Nanobody substitutions against a Paraburkholderia CdiI protein

An arginine projects from a helix beside a histidine, forming a basic spot in a site otherwise rich in acidic residues and tyrosines. The site belongs to a CdiI immunity protein domain-containing protein from Paraburkholderia, and the binder is a 119-residue nanobody. All structures and binding effects here come from computation, and none is an experimental measurement.

Target sequence, possibly one domain of the protein: MKNQSTYPELGHFFRAYLNQDYDLSGDTLAEVVECYKQGTPVDAHERVLSEIERFKGEHPDLDKAFDEAYGQDCSPDLWGHTTASLLMELKQILSE

Starting nanobody: EVQLLESGGGLVQPGGSLRLSCAASGRTESIYIMAWFRQAPGKERELVSEIRRRGNIFYADSVKGRFTISRDNSKNTLYLQMNSLKPEDTAVYYCNAVAKERGKLEPYWGQGTLVTVSS

Computed backbone of the complex, before any changes:
């Protein structure tokens, strides 16, 4: 499916790191985000953080927007999260 | 471990073409995705294109219709065909892969190949 050009770094994160087509059974969300952080410069981390906030602020129906944009790549319930709690957890880990 | 080596960069005139190669070696069977990034002087590194193991492809808007990513699995080599090149395509192009080795998800980067588009 086509990704979102409006959120290019967030799209890359879900396609390349937190992707449900990967074998992540035994990885924590923190371990996946740490892989992203080790493989990308700090300014990319800042862009993902900014894009998460923009995504949350620009979409009143967060679950629907997330599913349309990233549902092929990531299902928050597989991580024990709602869409909102997943995005908040990602922000928290990325900000360390 | 995975090793990535880019080649094919060089000097080309606007409107010209180049093909970049990225040879992957090591434990390549564990690679989930390969990608091209680029970084122009004084700018942030940006994603150009990616191809997942299952064949899904993404292009940045700035290169759609001009660049084509492909992969030769028998040679473990990623390609980027760049047509209709413009001065703004001038950058160091980096090959990237994400793989899972020995139960650990790891990113890998090549050292880059310089593409210069100038008249």
């Amino acid at each position: 499916m086509k990704n979102q050009s409006t959120y290019p770094e967030l799209g890359h994160f879900f396609r390349a790191y937190l992707n449900q087509d990967y074998d992540l059974s035994g990885d924590t969300l923190a371990e996946v985000v740490e892989c992203y952080k080790q493989g990308t410069p700090v300014d990319a981390h800042e862009r993902v953080l900014s894009e998460i906030e923009r995504f949350k602020g620009e979409h009143p129906d967060l679950d629907k927007a997330f599913d349309e944009a990233y549902g092929q790549d990531c299902s928050p319930d597989l991580w024990g999260h709602t869409t909102a709690s997943l995005l908040m957890e990602l922000k928290q880990i990325l900000s360390e | 471990e995975v090793q990535l080596l880019e080649s094919g960069g060089g000097l080309v005139q606007p409107g010209g073409s180049l093909r970049l190669s990225c040879a992957a070696s090591g434990r390549t069977e564990s690679i989930y995705i390969m990608a091209w990034f680029r970084q122009a002087p004084g700018k942030e590194r940006e994603l150009v294109s990616e191809i997942r193991r299952r064949g899904n492809i993404f292009y940045a808007d700035s290169v759609k219709g001009r660049f084509t990513i492909s992969r030769d699995n028998s040679k473990n080599t990623l390609y980027l065909q760049m047509n209709s090149l413009k001065p703004e395509d001038t950058a160091v192009y980096y090959c990237n892969a994400v793989a899972k080795e020995r139960g650990k998800l790891e990113p890998y980067w090549g050292q880059g190949t310089l593409v210069t588009v100038s008249s």

Numbering is sequential along each chain and follows no antibody scheme. The arginine and histidine are the target's R15 and H12. Initially, the nanobody's CDR2 loop meets R15, CDR1 touches the target's A16 and Y22, and CDR3 lies across its Y17, L24 and C35, while framework residues cover H12. Each trial makes substitutions in the baseline, the best design so far.

Trial 1. The substitution is E to D at position 50 in CDR2, where the glutamate packs against the target's R15 and forms a salt bridge with it. Predicted affinity increases, and this design becomes the baseline. D50 keeps both interactions, and the binder's I33 now also touches R15. The shorter side chain may hold the same charge in place with less flexibility to give up.

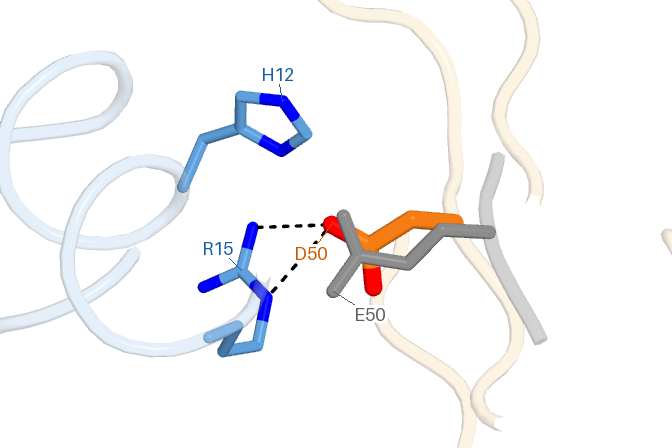
E to D at position 50 near the target's H12 and R15, with the old side chain gray, the new one orange and target residues blue. These views use one predicted model apiece and draw its polar contacts as dashes; only those that persist from model to model count as bonds in the text.

Trial 2. Next comes D to K at position 50, replacing the aspartate paired with the target's R15. The result is a large predicted loss, so the aspartate stays. No reliable bound structure emerges, but a lysine here would remove the salt bridge and probably repel R15.

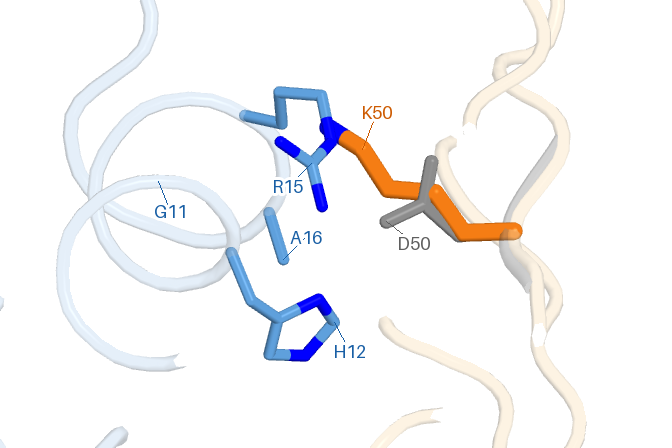
D to K at position 50, laid onto the earlier design's pose, with the target's G11, H12, R15 and A16.

Trial 3. D to T at position 50 is combined with E to M at position 106 in CDR3. The aspartate pairs with the target's R15, whereas the glutamate only grazes its C35 and Q38. Predicted binding is greatly reduced, and both substitutions are dropped. The model cannot place this variant with confidence. Losing the charge opposite R15 is a plausible cause, although the methionine's effect cannot be separated out.

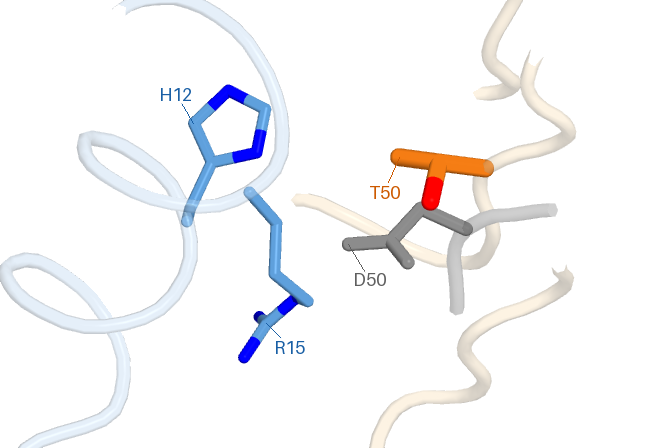
D to T at position 50, beside the target's H12 and R15.

Trial 4. In CDR3, G to K at position 103 replaces a glycine that has only fleeting contact with the target's D27. Predicted binding is essentially unchanged, and the baseline stands. The lysine is hardly more engaged with D27, while the binder's R52 loses a hydrogen bond to the target's N19. Opposite charges probably need to be held closer to help.

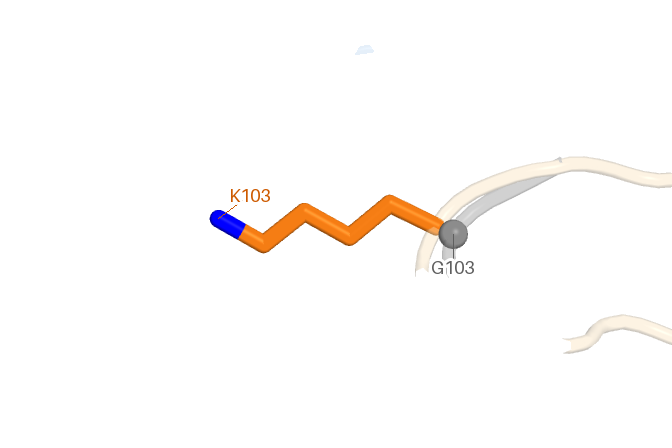
G to K at position 103, with no target residue close enough to be drawn.

Trial 5. Y to F at position 32 in CDR1 accompanies P to R at position 107 in CDR3. The tyrosine rests on the target's Y22 and hydrogen-bonds to the backbone of D23, and the proline lies against its C35, Q38 and G39. The pair is computed to be strongly unfavorable and is discarded. There is no trustworthy structure to inspect. Removing the hydroxyl could matter, as could pressing a long, charged side chain against a helix.

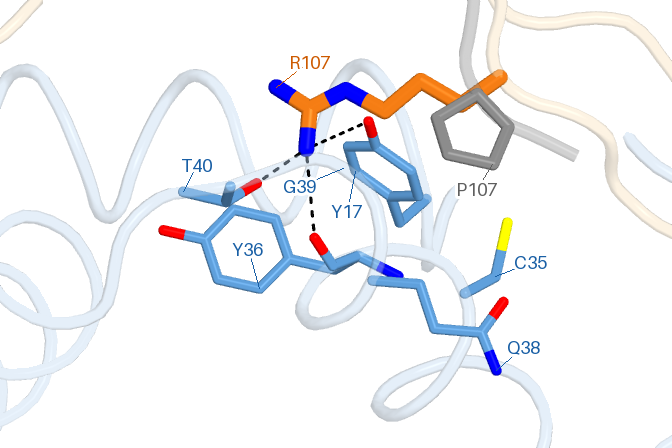
P to R at position 107, with target residues including Y17, C35, Q38 and G39.

Trial 6. P to L at position 107 is tried alone, replacing the ring that sits on the target's C35, Q38 and G39. There is no clear predicted gain or loss, so the proline remains. Leucine keeps the G39 contact and touches the target's Y17 in place of C35 and Q38, apparently exchanging one modest packing arrangement for another.

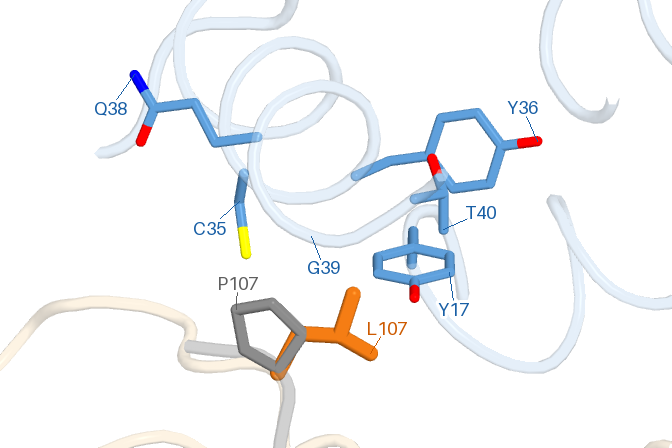
P to L at position 107, near the target's Y17, C35, Q38 and G39.

Trial 7. With G to N at position 103, a neutral amide replaces the glycine at the fringe of the target's D27. Predicted affinity holds about steady, and the glycine is kept. Asparagine scarcely reaches D27, and the binder's R52 again loses its hydrogen bond to N19. Position 103 seems too peripheral for these side chains to matter.

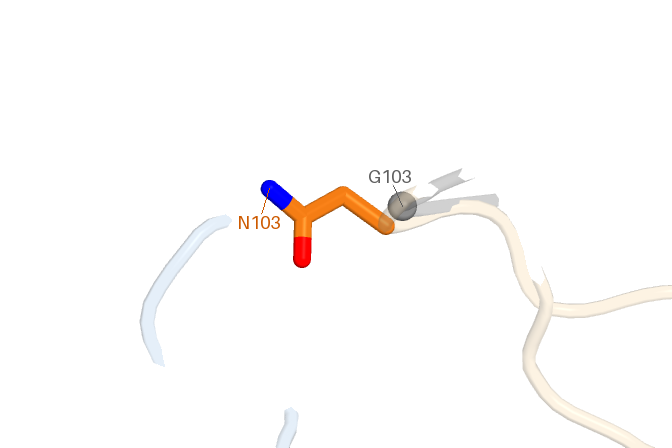
G to N at position 103, where no target residue lies near enough to be shown.

Trial 8. L to P at position 105 replaces a CDR3 leucine that, in the current baseline, contacts the target's Y22 and C35. This brings a large predicted gain and a new baseline. The proline nestles against the target's Y17, V32 and C35, and the binder's Y32 adds hydrogen bonds to A16 and Y22, though some polar contacts disappear elsewhere. The compact ring probably fits this hydrophobic patch well, and its restricted backbone may steady CDR3.

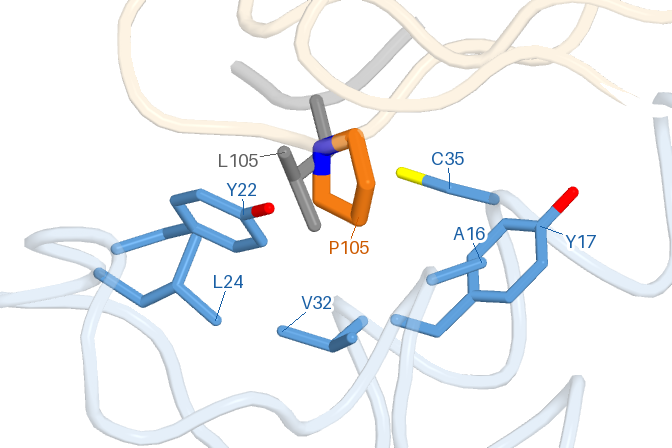
L to P at position 105, among the target's Y17, Y22, V32 and C35.

Trial 9. D to S at position 50 is paired with P to I at position 105. The aspartate now hydrogen-bonds to the target's H12 as well as pairing with R15, and the proline covers its Y17, V32 and C35. Predicted affinity decreases sharply, leaving the baseline in place. No dependable pose is found. Since charge pairing and ring packing are altered together, this trial cannot apportion the loss.

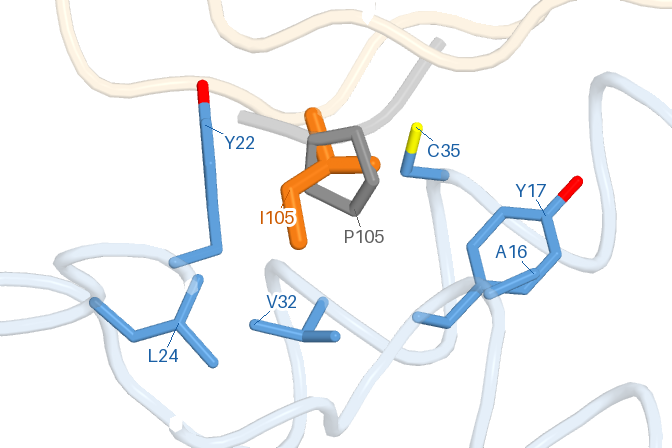
P to I at position 105, with target residues including Y17, V32 and C35.

Trial 10. Y to N at position 32 comes with E to I at position 106. The tyrosine packs and hydrogen-bonds at the target's A16 and Y22, while the glutamate only brushes its C35. Predicted binding is improved, and both substitutions enter the baseline. N32 retains just the packing on Y22, I106 settles onto C35, and the binder's V98 picks up the target's A16. Isoleucine plausibly suits the nonpolar cysteine better than a carboxylate does, but neither substitution can be credited alone.

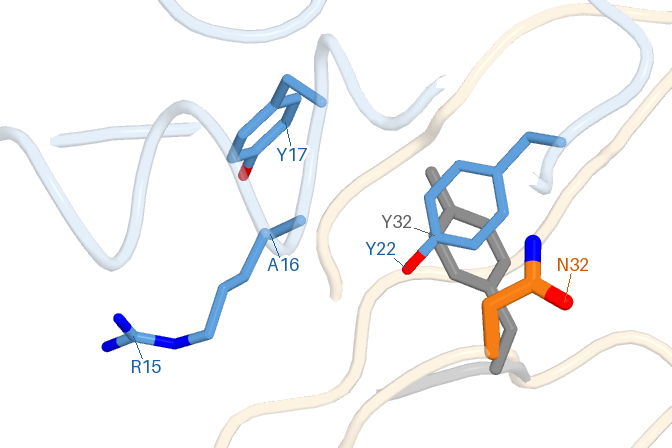
Y to N at position 32, near the target's R15, A16, Y17 and Y22.

Trial 11. D to S at position 50 now appears by itself, replacing the carboxylate that engages the target's H12 and R15. It is computed to be highly unfavorable and is not kept. Serine makes only marginal contact with either residue, and the salt bridge and hydrogen bond are gone. A small polar group appears unable to stand in for the charge, which could also account for trials 3 and 9.

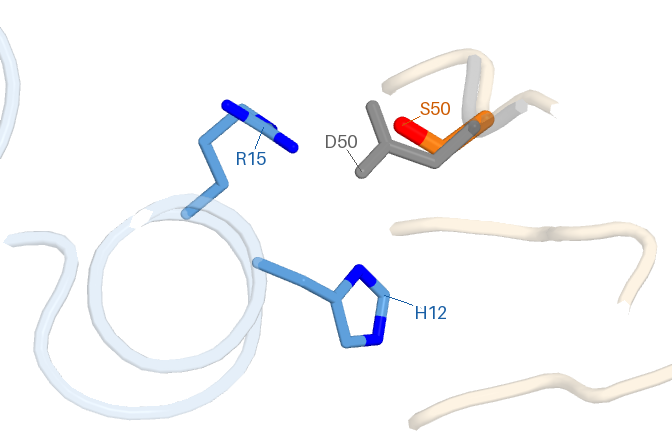
D to S at position 50, opposite the target's H12 and R15.

Trial 12. In CDR1, I to L at position 33 reshapes a side chain resting on the target's R15 and A16. Predicted binding stays about the same, as does the baseline. Leucine touches the same residues, suggesting that this spot accepts either branching pattern in a hydrophobic side chain of this size.

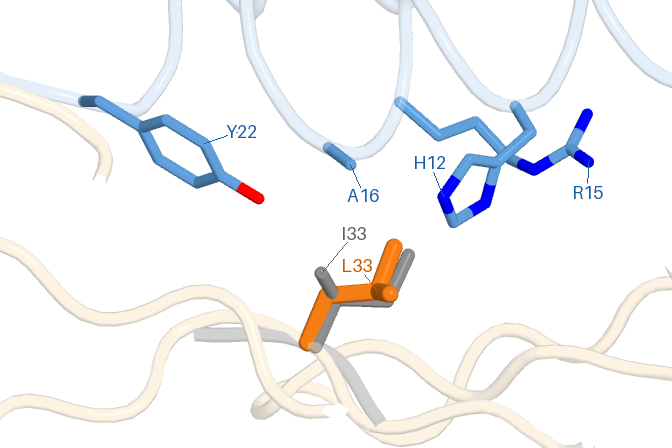
I to L at position 33, with the target's H12, R15, A16 and Y22.

Trial 13. CDR2 receives D to E at position 50 and R to T at position 52. The aspartate holds the target's H12 and R15, while the arginine hydrogen-bonds to its N19 and forms salt bridges with D21 and D73. The combination gives a predicted loss and is set aside. E50 preserves the aspartate's contacts, but T52 makes no lasting contact with the target. The missing salt bridges are a likely contributor, although glutamate was already less favorable than aspartate in trial 1.

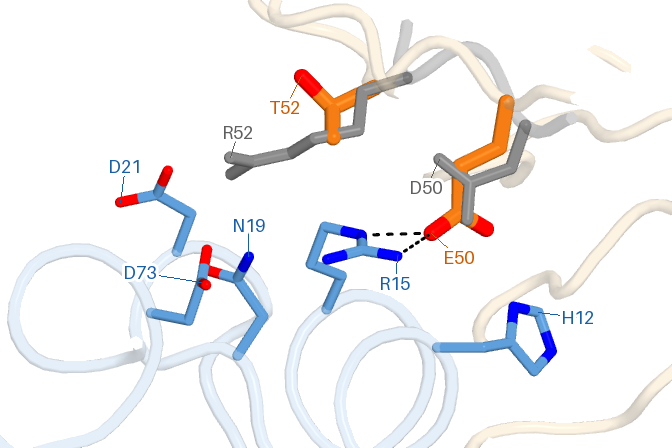
D to E at position 50 and R to T at position 52, with the target's H12, R15, N19, D21 and D73.

Trial 14. K to I at position 100 replaces a CDR3 lysine that forms a salt bridge with the target's D23 and hydrogen-bonds to its backbone. Predicted affinity shows little change, and the lysine stays. Isoleucine leaves D23 and packs on the target's Y22, while the binder's Q39 and R45 gain hydrogen bonds to D43. These may offset the lost salt bridge, which could itself be worth little if exposed to water.

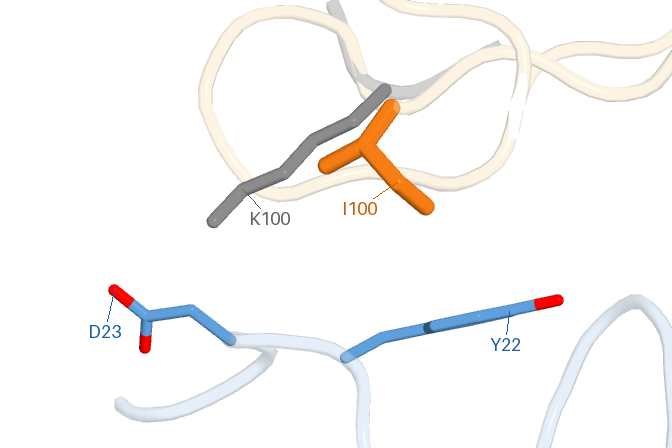
K to I at position 100, beside the target's Y22 and D23.

Trial 15. P to W at position 105 puts a large aromatic where the proline meets the target's Y17, V32 and C35. A large predicted loss follows, and the proline is retained. Tryptophan keeps those contacts, extends to L24 and D27, and hydrogen-bonds to the Y17 backbone. However, the binder's I106 leaves C35 and its K104 loses a salt bridge to D27. The bulk may displace the surrounding loop, so touching more of the target need not help.

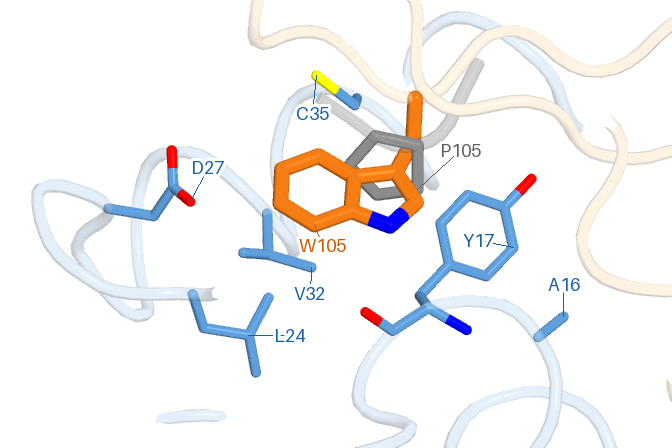
P to W at position 105, surrounded by the target's Y17, L24, D27, V32 and C35.

Trial 16. P to D at position 105 introduces a charge in place of the ring on the target's Y17, V32 and C35. Predicted binding is much reduced, and the baseline holds. Aspartate touches only Y17, and the binder's K100 loses its salt bridge to D23. A carboxylate is probably costly to bury on this nonpolar patch, and like leucine and tryptophan it lacks proline's backbone constraint.

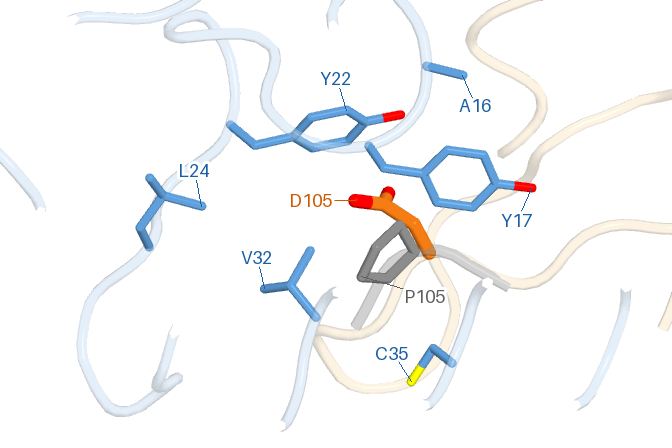
P to D at position 105, facing the target's Y17, V32 and C35.

Trial 17. P to A at position 107 trims a residue that now lies on the target's Y17 and G39. The substitution is computed to be roughly neutral and is not carried forward. Alanine contacts only G39, and neighboring CDR3 residues lose some packing on V32 and C35. Together with trial 6, this suggests that the proline ring itself is dispensable here.

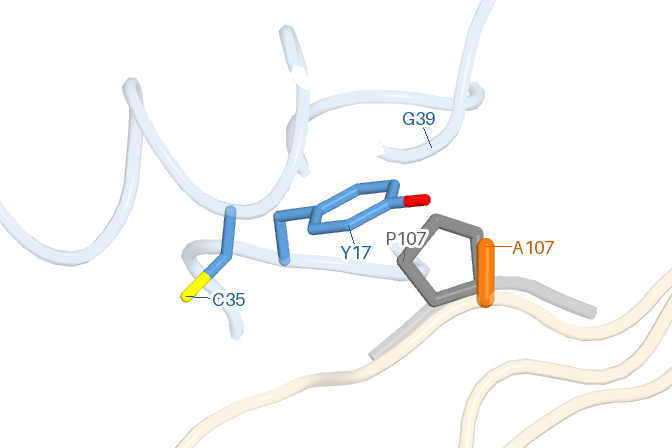
P to A at position 107, near the target's Y17, C35 and G39.

Trial 18. F to I at position 58 replaces a CDR2 ring spread over the target's Q4, S5, P8 and R15. Predicted binding is about unchanged, so the phenylalanine remains. Isoleucine covers much the same surface, trading S5 for G11. General hydrophobic coverage seems sufficient here, with no evident need for an aromatic ring.

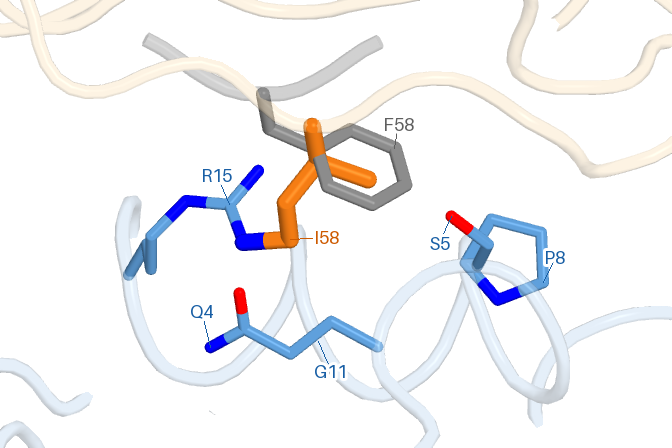
F to I at position 58, with the target's Q4, S5, P8, G11 and R15.

The best design overall is the baseline from trial 10, which carries N32, D50, P105 and I106. Its predicted affinity is far higher than that of the starting nanobody, and its interface is modelled with confidence.

Final nanobody: EVQLLESGGGLVQPGGSLRLSCAASGRTESINIMAWFRQAPGKERELVSDIRRRGNIFYADSVKGRFTISRDNSKNTLYLQMNSLKPEDTAVYYCNAVAKERGKPIPYWGQGTLVTVSS

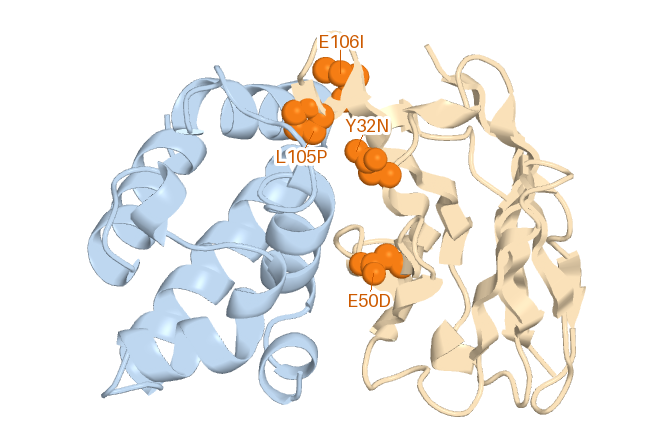
The whole final complex, with the target pale blue, the binder pale orange and the side chains that differ from the start as orange spheres.

Against this target, the predictions chiefly favor two features. One is a carboxylate at binder position 50, preferably aspartate, facing the target's R15 and H12. The other is a compact, rigid, nonpolar proline at binder position 105, seated on the target's Y17, V32 and C35. They also support keeping the binder's R52 opposite D21 and D73, and N32 and I106 against Y22 and C35, although that evidence comes only from paired substitutions.

Other binder positions look more permissive. The hydrophobic alternatives tried at 33, 58 and 107 are tolerated, position 100 accepts lysine or isoleucine, and neither lysine nor asparagine adds anything at 103. The predictions argue against lysine or a small neutral residue at 50, against tryptophan or aspartate at 105, and against combining F32 with R107.